# Reshaping a minibinder against L-2,4-diaminobutyric acid acetyltransferase

The target is L-2,4-diaminobutyric acid acetyltransferase from Oceanospirillum.

Target sequence: MTSFEKKFIFKQPTPEDGLLVQDLIQQCPPLDLNSSYCYMLCCTLWARTSICVWQKNGESSKAQLVGFISAFIRPDQERSLFVWQVAVAESARGNGLARQMLNALLQRPACAQVEEVQTTISPDNKASWRTFNALAAQLDCPSRTENFLDKELHFNGLHESELLFIIGPFLNPPPAA

Starting binder: PVYVNDEDDDDYSDQLLDNMARHIVASLRSPEVSDLTYELIELIFDALDDETLARLLARIDVAMAEAEAQ

This is the structural model for those sequences.
Amino acid sequence: MTSFEKKFIFKQPTPEDGLLVQDLIQQCPPLDLNSSYCYMLCCTLWARTSICVWQKNGESSKAQLVGFISAFIRPDQERSLFVWQVAVAESARGNGLARQMLNALLQRPACAQVEEVQTTISPDNKASWRTFNALAAQLDCPSRTENFLDKELHFNGLHESELLFIIGPFLNPPPAA
Amino acid sequence: PVYVNDEDDDDYSDQLLDNMARHIVASLRSPEVSDLTYELIELIFDALDDETLARLLARIDVAMAEAEAQ
């Protein structure tokens, strides 16, 4: 085998990506699998705050979708980016893609006024808790975990509780010229 | 919810431990603290080897003292 490097290409989603995103999410348990229509909305209405990662293994190879974040600016907190789902294909893990996607999103024009990142983490999800703590450390800002959605009170036992992970406030520097 | 398993779980830098400690202290002092937050913290502690846990606990003591001084 040659020593050719994996190449990752970060792009805003398009409507044509929606079903491939759904397939990626399906390959990433324990993430909730949403409808194809949900992923079409992610790849259209809030595409500007969402991101795909494509992997090429050679010049002529068809690129494979290996990473995805769906996110949106909270309509009631215009400076907060809510990160809904983060997925990295098993074959691409260990390359730091989740943090690279988050960093790329924070540099988007649509995120120019963002000073806070929020996400939800299930109570048993120490790996994501660690990853978002690493993001907060990189941003050099406060972070905390708070009560949000309760298994019994809100989900009637049908879904695990979700804790709110809050990063910020931070200074989002302007894009380099 | 997010699911991220993209980093080496055994590689805890001083910077990461400092941030984790401040996060834990801020979370426990929040009026929005959840019993589930305590459970998550216990899960995190149980996943660490003894040396890393000792490093984290020492940083929690420092972060707690800093929070009380302010």

All structures and mutational effects here are computed predictions rather than measurements.

## 1. Y12F

Binder loop residue Y12 rests against target R130. Removing its hydroxyl is predicted to destabilize the complex greatly. F12 still meets R130, so the contacts do not explain the loss. The starting binder remains the parent, the design on which the next mutant is built.

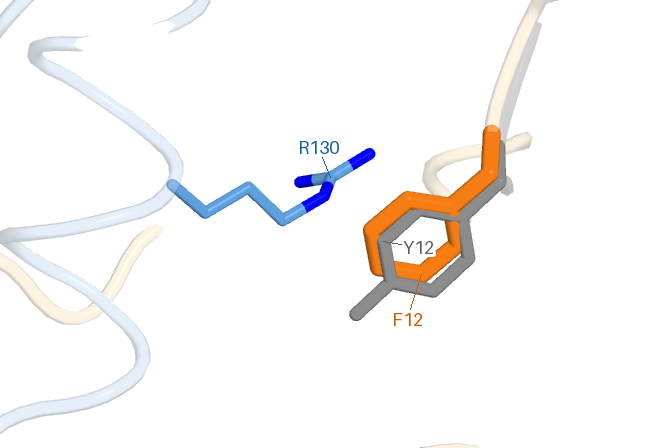
Y12F beside target R130, with the old side chain gray, the new one orange and target residues blue. Each close-up shows one of several predicted models, with close polar atoms joined by dashes; the discussion ignores those that don't recur across predictions.

## 2. P1R/D9G/L43A

In the binder's N-terminal loop, P1 touches target E162 and D9 forms a salt bridge with target R130. On helix 2, L43 contacts target D124 and K126. The calculation disfavors this mutant. R1 gains a salt bridge to E162 and backbone hydrogen bonds, but G9 and A43 hardly reach the target, losses that may outweigh the gain.

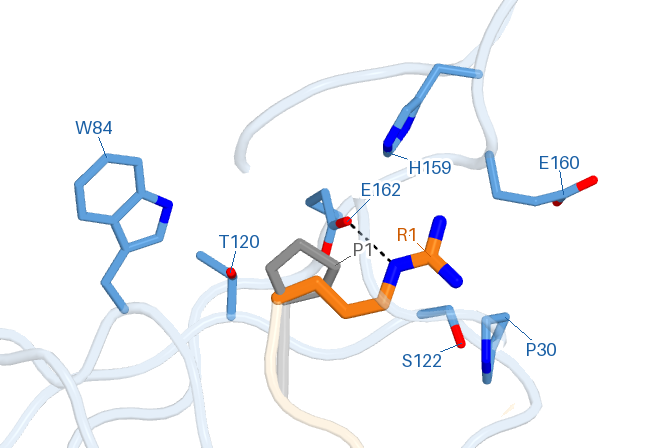
P1R with target W84, T120 and E162.

## 3. L16K

L16, on binder helix 1, lies against target N133 and A134. The mutant is predicted to bind more tightly and becomes the parent. The binder shifts, placing K16 against target A137 and Q138, while binder Y12 gains hydrogen bonds to the target backbone. Because K16 sits near the like charge of target R99, the benefit probably comes from the repositioning.

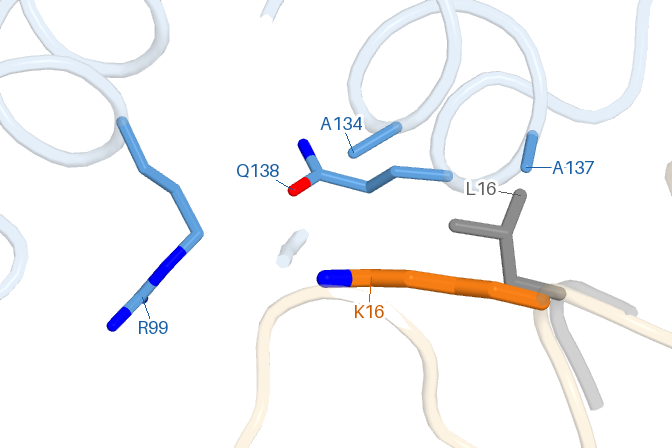
L16K, with the old binder overlaid on the new pose, near target R99, A137 and Q138.

## 4. H23N/L43I

On helix 1, H23 now nestles against target D140, C141 and P142, hydrogen bonding to the first two. Binder L43 touches target P123 and W129. The pair is strongly disfavored by the calculation, and no reliable binding arrangement emerges. Shorter asparagine may fail to reproduce histidine's contacts, though either mutation could be responsible.

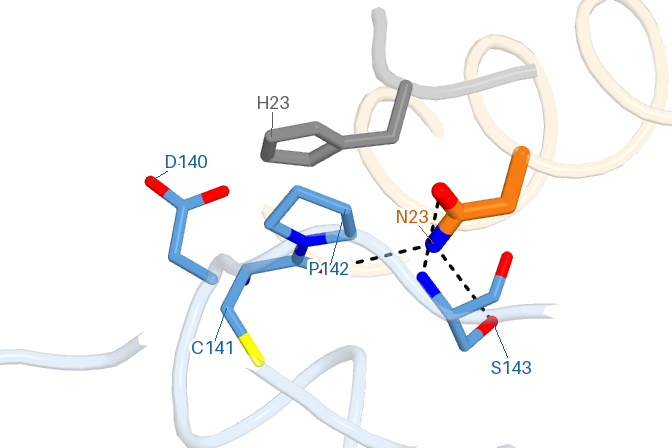
H23N with target D140, C141 and P142.

## 5. V4Q/Y12F/R22K

Loop residue V4 contacts target V86 and T131, Y12 hydrogen bonds to the backbone of target R130 and A134, and R22 on helix 1 pairs with target D140. Together, the mutations are predicted to stabilize the complex, and all three carry forward.

Q4 hydrogen bonds to the backbone of target P29 and touches target R93. F12 stays against R130 and A134, and K22 preserves the salt bridge. No mutation can be credited individually, but Y12F, costly earlier, is acceptable here, suggesting that its effect depends on the pose and accompanying changes.

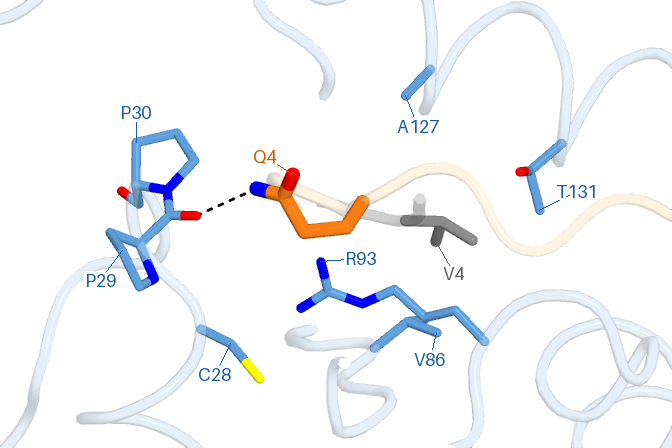
V4Q with target P29, V86, R93 and T131.

## 6. P1T/F12L/H23M

Binder P1 sits against target T119, T120 and F132, F12 against target R130 and A134, and H23 against the target's D140 loop. Much weaker binding is predicted, and the binder cannot be placed with confidence. Losing the rings at positions 12 and 23 is one possible cause.

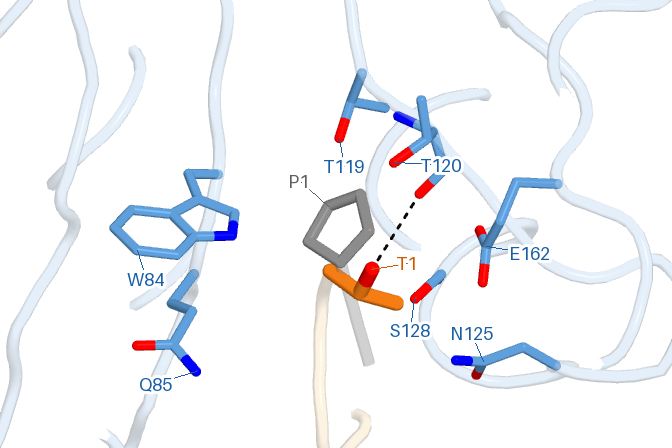
P1T with target T119, T120, N125 and S128.

## 7. N5D/H23F/I44N

Loop residue N5 grazes target R93 and A127, H23 hydrogen bonds to target D140 and C141, and I44 on helix 2 touches target N133. The calculation heavily disfavors the combination, leaving its contacts uncertain. Phenylalanine keeps a ring but lacks histidine's hydrogen-bonding nitrogens, which may matter here.

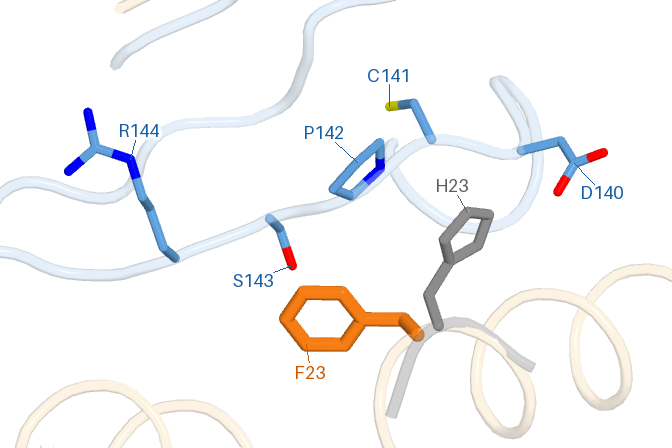
H23F overlaid on the parent's pose, near target D140, C141 and P142.

## 8. Y3T/D6K/K22Y

In the binder loop, Y3 contacts target V86, A98 and T131, while D6 hydrogen bonds to the backbone of target G94, N95, L97 and A98. Binder K22 pairs with target D140. These mutations are predicted to destabilize the complex severely, and no dependable structure results. Aspartate can accept hydrogen bonds from clustered backbone NH groups, whereas lysine's side chain cannot. That makes D6K a suspect, although K22Y also removes a charge pair.

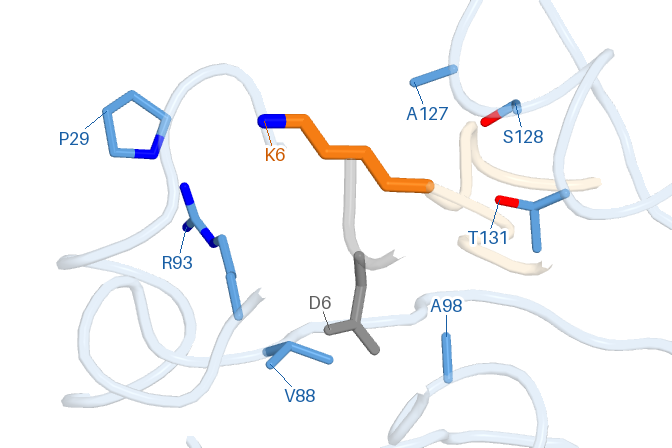
D6K overlaid on the parent's pose, near target V88, R93 and A98.

## 9. Q4M/L40Y

Binder Q4 reaches target P29 and R93, and L40 on helix 2 fits against target W129, R144, T145 and F165. This mutant is predicted to bind more weakly. Y40 adds hydrogen bonds to target N133 and S143, but M4 makes only glancing contact. The new bonds may not repay the loss at position 4, or tyrosine may fit less well than leucine.

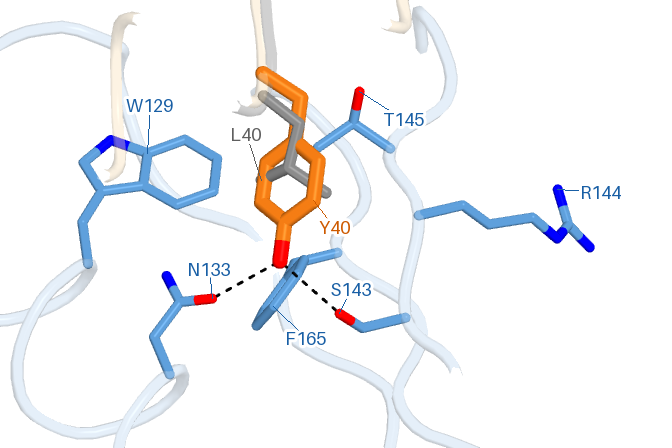
L40Y with target W129, N133, S143 and F165.

## 10. E7D/N19Q/L43I

Loop residue E7 forms a salt bridge with target R130, N19 on helix 1 hydrogen bonds to the backbone of target A137, and L43 touches target P123 and W129. The calculation strongly disfavors the mutant and gives no trustworthy placement. Each change conserves chemistry, so side-chain length or branching probably matters. L43I also appears in mutant 4, but is not isolated in either.

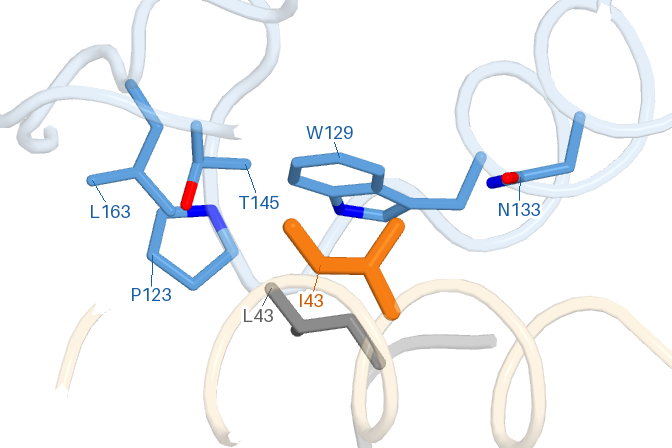
L43I overlaid on the parent's pose, near target P123 and W129.

## 11. F12W

Binder F12 lies across target R130 and A134. Tryptophan here is predicted to destabilize the complex. W12 contacts target N133, A134 and A137, leaving R130. Elsewhere, binder Q4 loses target R93, and binder D8 loses its salt bridge to target R99. The larger ring seems to disturb the surrounding loop.

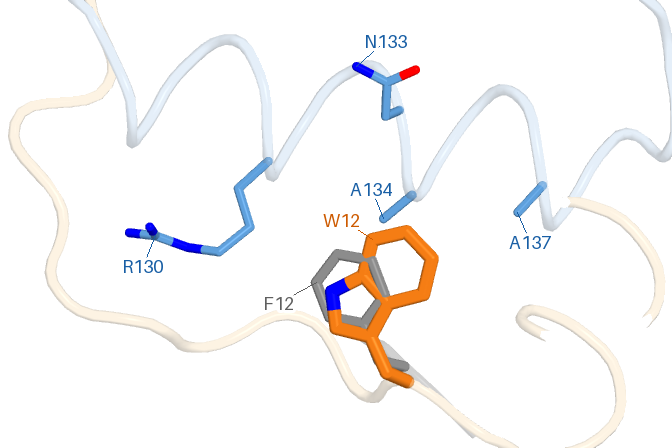
F12W with target R130, N133, A134 and A137.

## 12. V2L/Q4V/K16F

Loop residue V2 touches target P30, Q4 meets target P29 and R93, and K16 rests on target A137 and Q138. The prediction is for far weaker binding, with an unresolved interface. Removing the positive charge near target R99 is evidently not enough in this combination, and the cause of the loss is unclear.

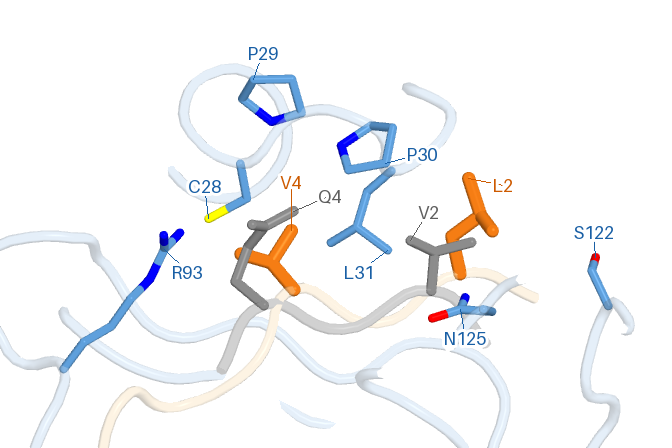
V2L/Q4V with target P29, P30 and R93.

## 13. F12Y/L40F/A47L

Binder F12 contacts target R130 and A134. On helix 2, L40 and A47 both touch target W129, with A47 also against target K126 and R130. A large destabilization is predicted, and the binder's position is uncertain. All three side chains grow, so crowding is plausible, particularly around W129.

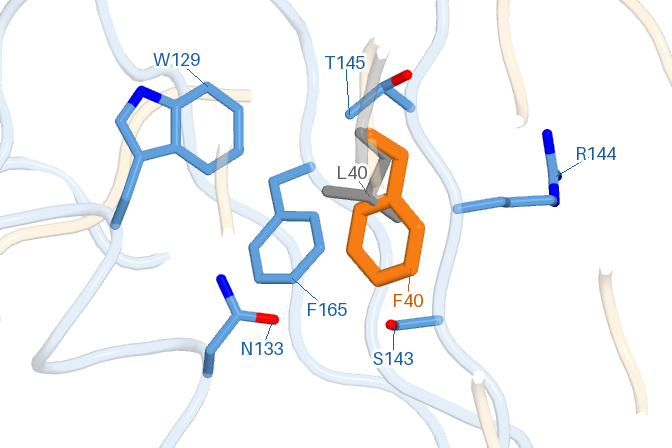
L40F overlaid on the parent's pose, near target W129, T145 and F165.

## 14. Q4F/K16E

Binder Q4 hydrogen bonds to target P29 and touches target R93, while K16 sits near positively charged target R99. The calculation favors this mutant, which becomes the parent.

F4 settles against target A87, V88 and R93, and E16 forms a salt bridge with R99. Binder E7 replaces D8 as another partner for R99, and binder D11 pairs with target R130. Turning repulsion into attraction and adding nonpolar contact probably both help, though their contributions cannot be separated.

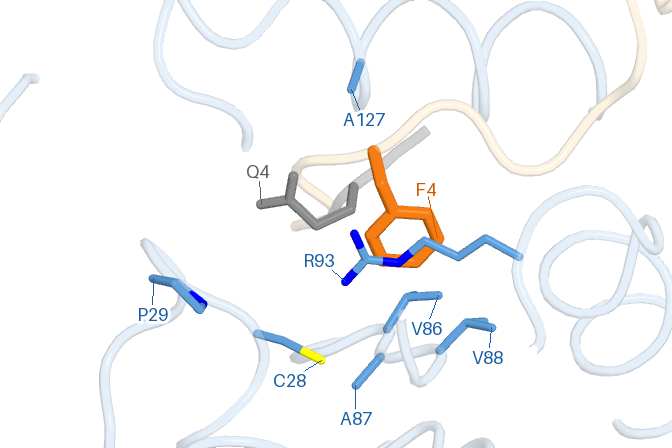
Q4F with target P29, A87, V88 and R93.

## 15. L36N

L36, on helix 2, only brushes target T145, E146 and N147. Predicted binding is essentially unchanged, and the parent is retained. N36 is just as loosely engaged, suggesting that this position contributes little.

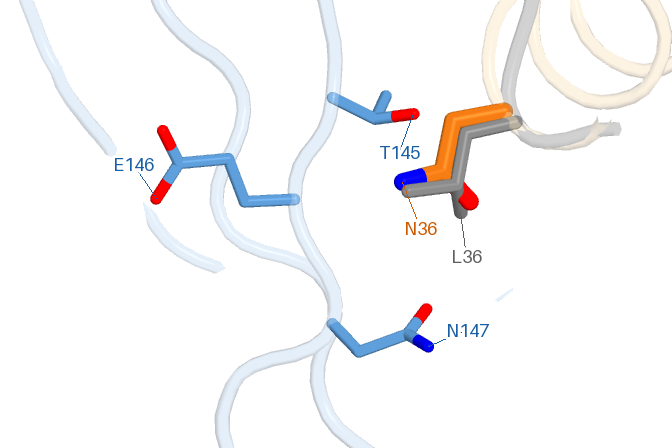
L36N with target T145, E146 and N147.

## 16. E7V/L43V/D46L

Binder E7 pairs with target R99. On helix 2, L43 contacts target P123 and W129, and D46 skims target K126. The mutant is disfavored by the calculation. V7 loses the salt bridge, V43 keeps only W129, and L46 remains peripheral. The binder loop also trades contacts, with D8 gaining hydrogen bonds as D6 loses some. The missing charge pair and reduced packing are likely costs.

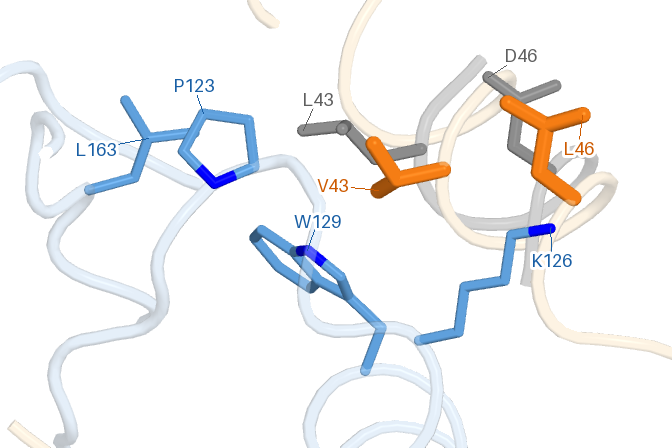
L43V/D46L with target P123, K126 and W129.

## 17. L36S

Binder L36 lies at the fringe of the interface, by target T145, E146 and N147. The calculation is indifferent to serine, so the parent stays. S36 just grazes T145, again suggesting a permissive position.

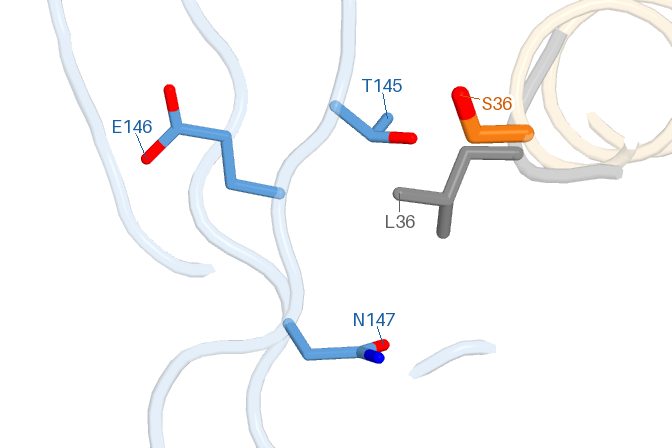
L36S with target T145, E146 and N147.

## What the target wants from a binder

The best design is mutant 14, which carries V4F/Y12F/L16E/R22K relative to the start and is predicted to bind far more tightly.

Final binder: PVYFNDEDDDDFSDQELDNMAKHIVASLRSPEVSDLTYELIELIFDALDDETLARLLARIDVAMAEAEAQ

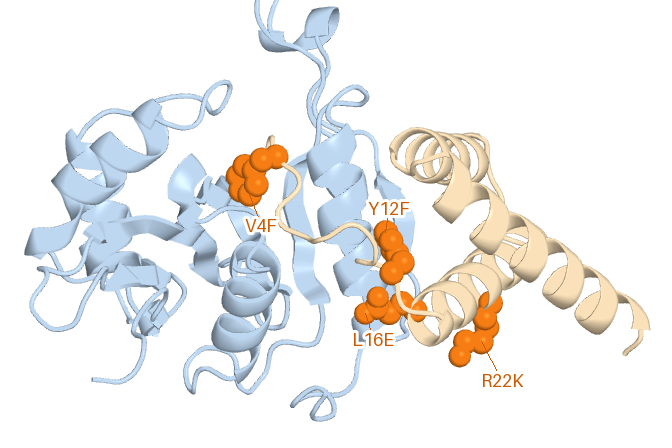
The final complex, with the target pale blue, the binder pale orange and side chains that differ from the start as orange spheres.

In the binder's N-terminal loop, the predictions favor phenylalanine at position 4 against target A87, V88 and R93, and aspartate at 6 facing the target backbone from G94 to A98. Phenylalanine at 12 is preferred to tryptophan, while its merit over tyrosine appears to depend on context. Acidic residues at binder positions 7, 11 and 16 complement target R99 and R130.

On helix 1, the favored design keeps N19 bonded to target A137, with a positive charge at 22 and histidine at 23 beside target D140. On helix 2, it keeps leucines at 40 and 43 and a small alanine at 47 around target W129. Binder position 36 tolerates small polar residues.

The predictions argue against replacing binder D6, H23 or L43, or adding bulk at positions 40 and 47. These cautions all come from mutants with several changes, so each is an inference.